Scientist: The target is the CRISPR system Cms endoribonuclease Csm3: MQLSGYKTIDGLIEVITGLHIGGSSTIIEIGGKDNPVIKHPVTNEPYIPGSSLKGKMRSLLEWKLQLIDTRGKVDGRENKDFGEVHKYRGIGCKEKDCPICVIFGTSADNAELGPTRLVVRDAFLYDKYREELKKNPDWSPFNLTEAKWENSINRITAKANPRNLERIITGAKFFFKMSYRVFNRGSTDGKGNNDCGDEGLFNFVLDGLRLIEKDVLGGAGSRGCGQVQFKILHNGAFKNLDSVSSADFPTVL

The starting minibinder is: HSEEEIRQLNFRLMKMVVIGVVDDEDVEFLLEMFPKYHENGGSSGISEEEIDRMFDLYEKYKKKYQ

Backbone model:
Amino acid sequence: MQLSGYKTIDGLIEVITGLHIGGSSTIIEIGGKDNPVIKHPVTNEPYIPGSSLKGKMRSLLEWKLQLIDTRGKVDGRENKDFGEVHKYRGIGCKEKDCPICVIFGTSADNAELGPTRLVVRDAFLYDKYREELKKNPDWSPFNLTEAKWENSINRITAKANPRNLERIITGAKFFFKMSYRVFNRGSTDGKGNNDCGDEGLFNFVLDGLRLIEKDVLGGAGSRGCGQVQFKILHNGAFKNLDSVSSADFPTVL
Amino acid sequence: HSEEEIRQLNFRLMKMVVIGVVDDEDVEFLLEMFPKYHENGGSSGISEEEIDRMFDLYEKYKKKYQ
């Protein structure tokens, strides 16, 4: 198994509707957000964790391909794999031919898939967008988020428990970077067709991003939240995701 | 059909389903086959008749795939 090279995807994630990716605050704040978004600990800027982006891509592909186990019971017993990351009967996906496990990795012991193909970096605020915001001398990272106040009502006492949900504002732009390792593993039909090897599997990465554009990014249960758009950096310009194909991403060593 | 040919067939059909070029009735059949292929680690849980139908579906949709 030999590394042939890398494909890279660089681009922008633009927030179309308020985006909530949950974070855990270790700072106790009087009057702070009840459900804060994740922020960089040094800059206090919101960011999109690579794991959140990668996990959503994987989840949508798994659901689209019916690879999530929805059986509540198997052989009369509670199915511990119900709704879990793609694996069956608690053993994880060990198949060398599973495109999802090859691309995104597997938790199965003794997996023979080689290194995970897709690496997704944290997406930080786009530099040119930040510089535009800094033209206002009163700007701070707190201007990148908004609070949405919601009431939680006790159904017995009718008391309201106000809560806030922090969301990244519409129009915020984040720069994302992905790398995809291409190995000579996988098979061709022996005629130079690589659509089923690591070269061809890259198409699922692009489709994962396309699925997010049709769905949402970020936390479940947010109503009207998390719509994003991807712009791909190609030949010095940002292009719509629908205008690129796998041929635009050469393998480079 | 060899196991390698069936592997390539399964991956191509998975891609066709993800991009949305497969008609709904054919998608329903393929969504039954994908779990069988993954659960058994290959074609052993898929009948020869089912494999033949998968090849027919590849031929039906291959122009839209490429």

Colleague: All structures and outcomes here come from comparing computed predictions, not from measurements.

Scientist: Binder Pro35, in helix 2, grazes target Gln66. Is Pro35 to Trp favourable or unfavourable for binding?

Colleague: Strongly unfavourable, by prediction. No reliable bound arrangement emerges, so there are no contacts to read. The large indole may not fit beside this target loop.

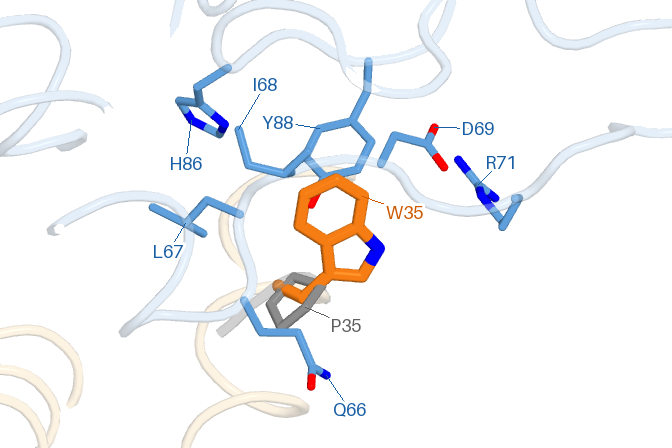
Pro35 to Trp overlaid on the template's pose, with the old side chain gray, the new one orange, and target residues including Gln66, Leu67 and Arg71 blue. Dashes in these pictures mark polar contacts in a single prediction; a bond that most other predictions lack is treated as absent in the text.

Scientist: Binder Leu31, also in helix 2, rests against target Leu65 and Gln66, with a backbone hydrogen bond to the latter. Does Leu31 to Arg make a weaker or stronger partner?

Colleague: Much stronger, the prediction suggests, and this variant becomes the template for further mutations. Arginine hydrogen-bonds to target Gln66 and the backbone of Trp63 and Lys64. Its guanidinium probably suits exposed carbonyls at the end of that target helix.

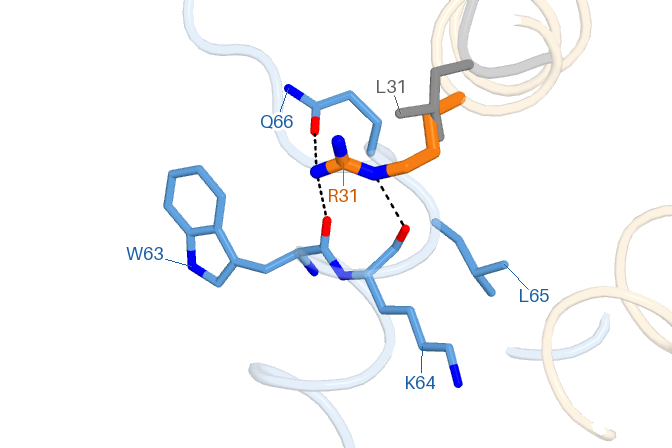
Leu31 to Arg beside target Trp63, Lys64, Leu65 and Gln66.

Scientist: In helix 1, binder Arg7 lies against target Glu95. What would you expect from Arg7 to Asn?

Colleague: Expect much weaker binding. Asparagine only skims target Glu95, Asp97 and Cys196, probably lacking the reach and positive charge that suit this acidic loop.

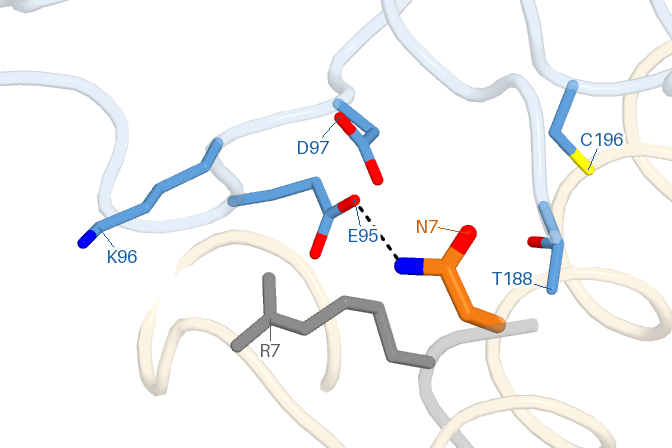
Arg7 to Asn near target Glu95, Asp97 and Cys196.

Scientist: Binder Phe34, in helix 2, leans on target Leu65. Your verdict on Phe34 to Asp: tighter, looser or the same?

Colleague: Far looser, as modelled, with no dependable placement of the binder. Replacing a hydrophobic ring with a charge beside leucine is probably costly.

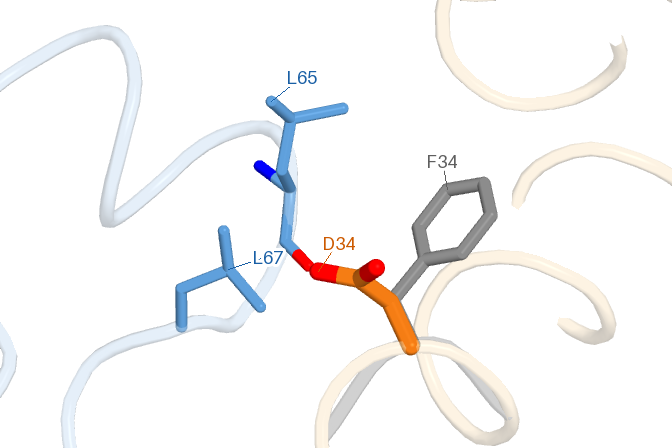
Phe34 to Asp overlaid on the template's pose, near target Leu65 and Leu67.

Scientist: Binder Ile19, in helix 1, contacts target Asn203. Is Ile19 to Ala favourable or unfavourable?

Colleague: Highly favourable in the prediction, making this the template. Alanine just brushes target Asp207, while binder Lys15 gains a hydrogen bond to the backbone of target Gly200, and binder Val17 meets target Lys64. Less bulk may let the helix settle better.

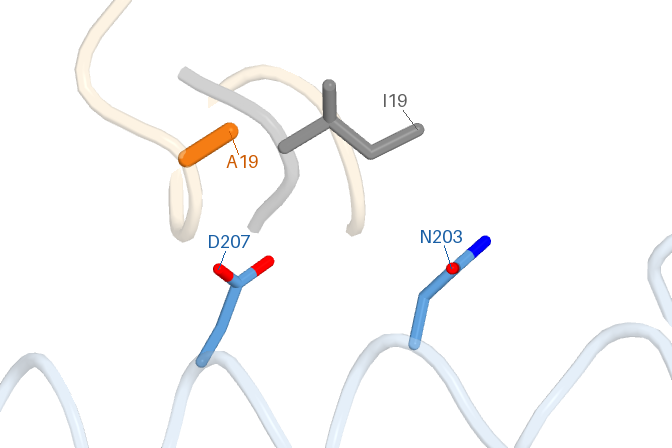
Ile19 to Ala beside target Asn203 and Asp207.

Scientist: Binder Gln8, in helix 1, lightly touches the target around Thr188 and Cys196. Is the Gln8 to Lys variant a weaker or stronger partner?

Colleague: Apparently neither, as computed, so Gln8 stays. Lysine rests on target Cys196, but binder Lys15 loses its salt bridge to target Asp195. Gains and losses may cancel.

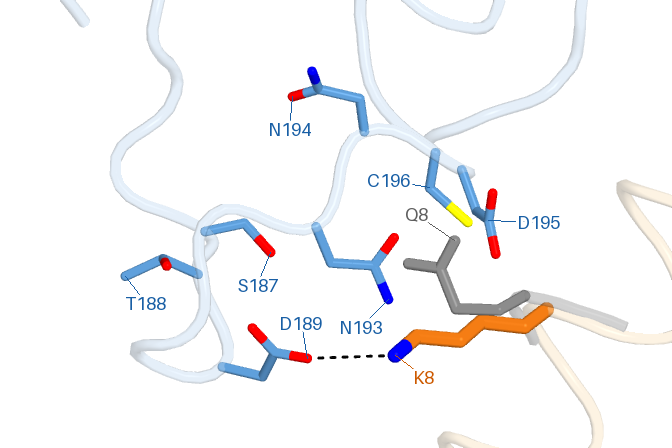
Gln8 to Lys near target Thr188, Asp195 and Cys196.

Scientist: Binder Ala19 hardly reaches target Asp207. What would you expect from Ala19 to Met?

Colleague: Expect weaker binding. Methionine contacts target Asn203, as isoleucine does, and binder Lys15 loses its bonds to target Asp195 and Gly200. Both larger residues trail alanine, suggesting that bulk here hinders neighbouring interactions.

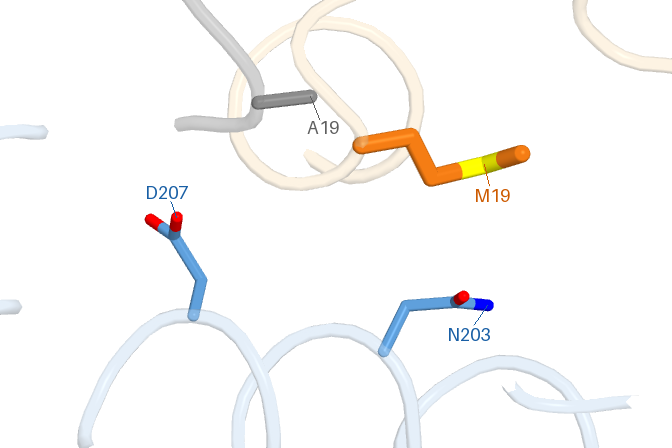
Ala19 to Met beside target Asn203 and Asp207.

Scientist: Binder Pro35 now sits against target Gln66. Is binding tighter, looser or the same with Pro35 to Leu?

Colleague: Much looser, by prediction. Leucine scarcely meets Gln66 despite being larger. Proline's compact ring, or its effect on the backbone, may be what fits here.

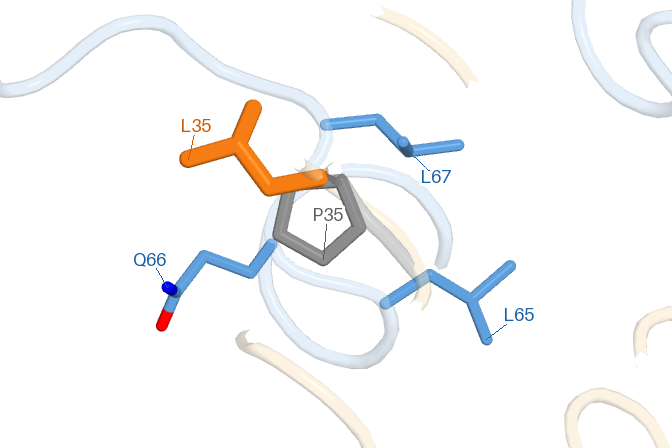
Pro35 to Leu near target Leu65, Gln66 and Leu67.

Scientist: Binder Met14, in helix 1, nestles among target Leu65, Pro99 and Phe204. Is Met14 to Trp favourable or unfavourable?

Colleague: Very unfavourable, as computed, and no convincing complex forms. This hydrophobic patch probably accommodates a flexible methionine more readily than a broad, rigid indole.

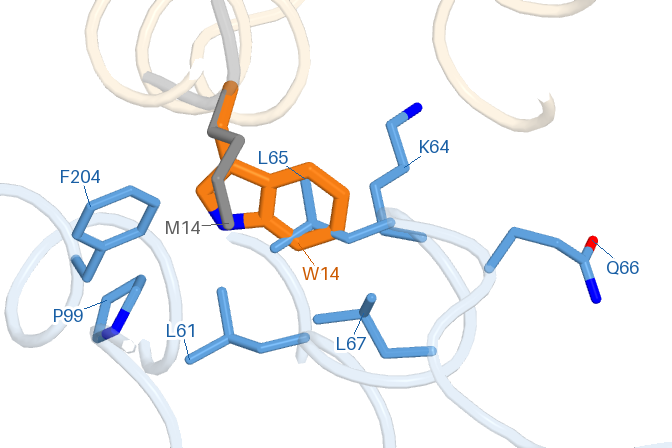
Met14 to Trp overlaid on the template's pose, among target Leu65, Pro99 and Phe204.

Scientist: Binder Arg12, in helix 1, forms a salt bridge with target Asp195. Does Arg12 to Asp make a weaker or stronger partner?

Colleague: Weaker, it appears from the prediction. Aspartate keeps no consistent contact with the target. The lost charge pairing is the likely cause, perhaps with repulsion from Asp195.

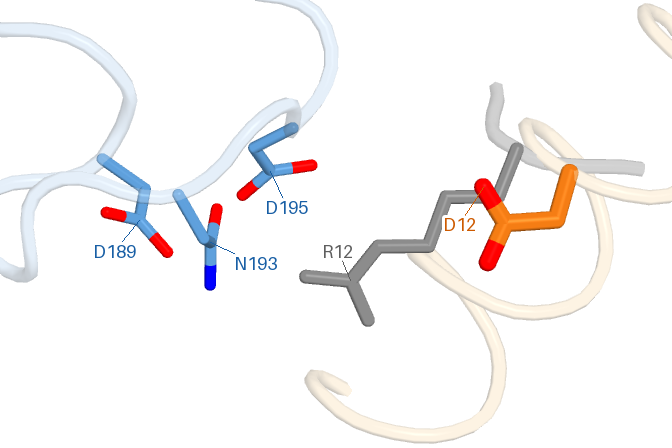
Arg12 to Asp near target Asp189, Asn193 and Asp195.

Scientist: Binder Phe11, in helix 1, contacts target Glu95, Asp97, Pro99, Cys196 and Leu201. What would you expect from Phe11 to Trp?

Colleague: Expect binding to weaken. Tryptophan keeps target Pro99, Cys196 and Leu201 and adds Gly197, but leaves Glu95 and Asp97. Its larger ring may sit awkwardly between these target loops.

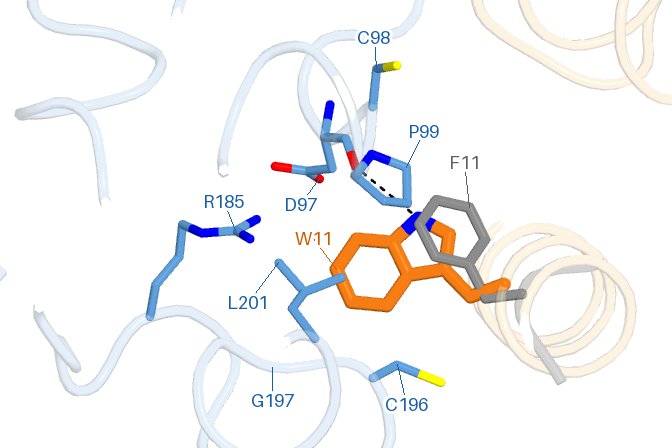
Phe11 to Trp among target Pro99, Cys196, Gly197 and Leu201.

Scientist: Starting from those same phenylalanine contacts, what is your verdict on Phe11 to Thr: tighter, looser or the same?

Colleague: Tighter, as modelled, and it becomes the template. Threonine retains just target Pro99 and Cys196. Binder Gln8 and Arg12 gain contact with Cys196, but they also do so with tryptophan, so that alone cannot explain it. Threonine leads phenylalanine, which leads tryptophan, suggesting that space is limited.

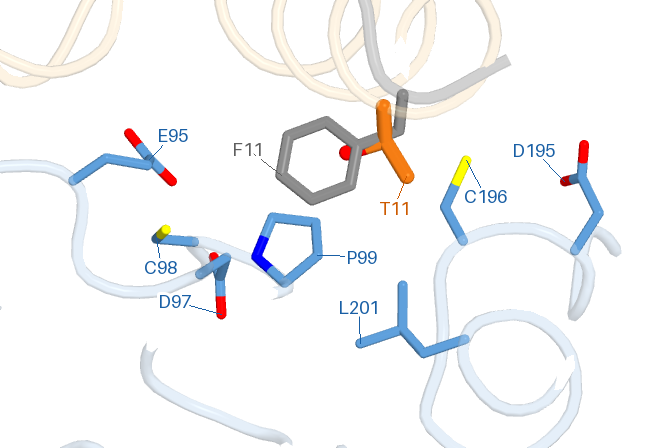
Phe11 to Thr among target Asp97, Pro99, Cys196 and Leu201.

Scientist: Binder Arg31 hydrogen-bonds to target Gln66 and the backbone of Trp63 and Lys64. Is Arg31 to Glu favourable or unfavourable?

Colleague: Predicted to be severely unfavourable, with the binder's placement left uncertain. Like leucine, glutamate has no side-chain donor for those carbonyls, and its negative charge probably repels them too.

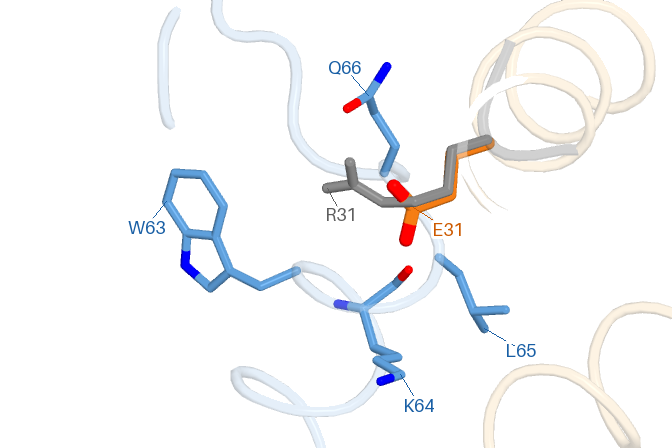
Arg31 to Glu overlaid on the template's pose, beside target Trp63, Lys64 and Gln66.

Scientist: Binder Gln8 now rests on target Cys196. Is the Gln8 to Val variant a weaker or stronger partner?

Colleague: Neither, by prediction, so the template stands. Valine contacts target Thr188, Asp189 and Cys196. With glutamine, lysine and valine faring alike, this position seems tolerant.

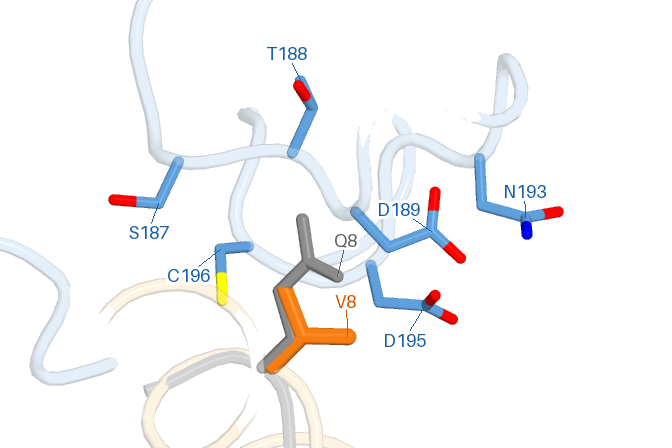
Gln8 to Val near target Thr188, Asp189 and Cys196.

Scientist: Binder Asn40, in helix 2, only brushes target Lys94. What would you expect from Asn40 to Ile?

Colleague: Expect roughly unchanged binding, and Asn40 stays. Isoleucine makes the same glancing contact, so the position is probably too peripheral to matter much.

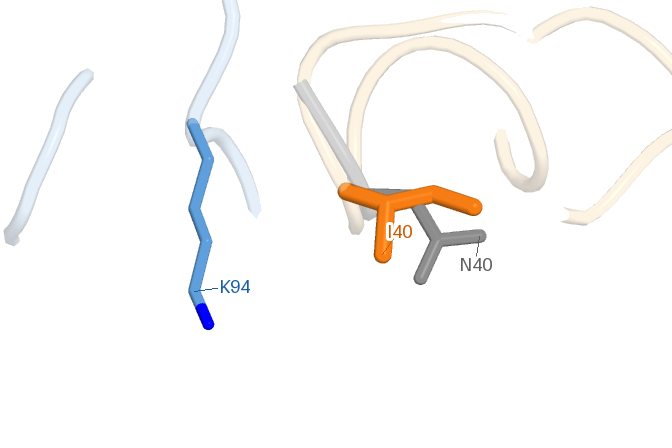
Asn40 to Ile beside target Lys94.

Scientist: Binder Pro35 still lies against target Gln66. With Thr11 in the template, does Pro35 to Leu give tighter, looser or the same binding?

Colleague: Far looser again in the prediction. Leucine only grazes Gln66, and binder Arg31 loses its hydrogen bonds to that residue. Proline may help align helix 2 with this loop, which would also fit the tryptophan result.

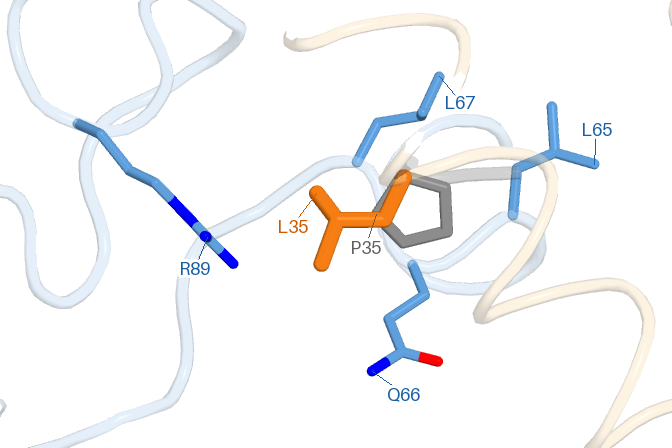
Pro35 to Leu near target Leu65, Gln66, Leu67 and Arg89.

Scientist: Which design ranks best overall?

Colleague: The one carrying Leu31 to Arg, Ile19 to Ala and Phe11 to Thr. It ranks far above the start, with a confidently predicted interface: HSEEEIRQLNTRLMKMVVAGVVDDEDVEFLREMFPKYHENGGSSGISEEEIDRMFDLYEKYKKKYQ

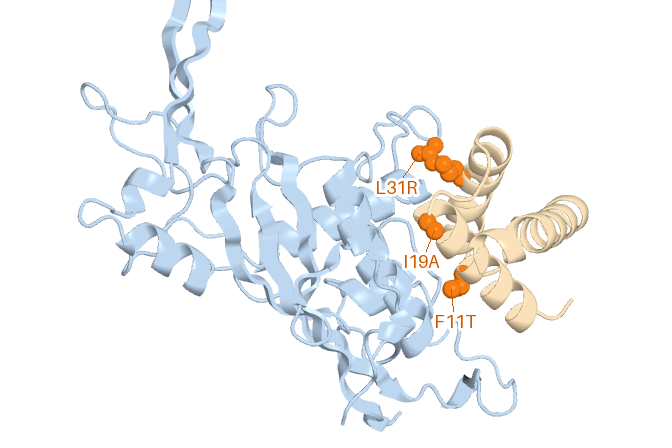
The whole final complex, with the target pale blue, the binder pale orange, and the changed side chains Thr11, Ala19 and Arg31 as orange spheres.

Scientist: So what does this target want from a binder?

Colleague: The predictions favour hydrophobic side chains of fitting size over target Leu65, Pro99 and Phe204, notably binder Met14 and Phe34. Binder Val17 and Val18 also cover Leu65, and binder His38 meets target Leu67, His86 and Cys98, though no variant tests those positions.

Around that patch, they favour binder arginines: at 31 to donate hydrogen bonds to the target backbone, and at 7 and 12 to pair with target Asp97 and Asp195. They also prefer small residues at binder positions 11 and 19 and proline at 35, while 8 and 40 tolerate the mutations tried.

They disfavour negative charge at binder positions 12, 31 and 34, a short neutral residue at 7, and added bulk at 11, 14, 19 and 35. As positions 11 and 19 suggest, a side chain that touches less of this target can give a better predicted fit.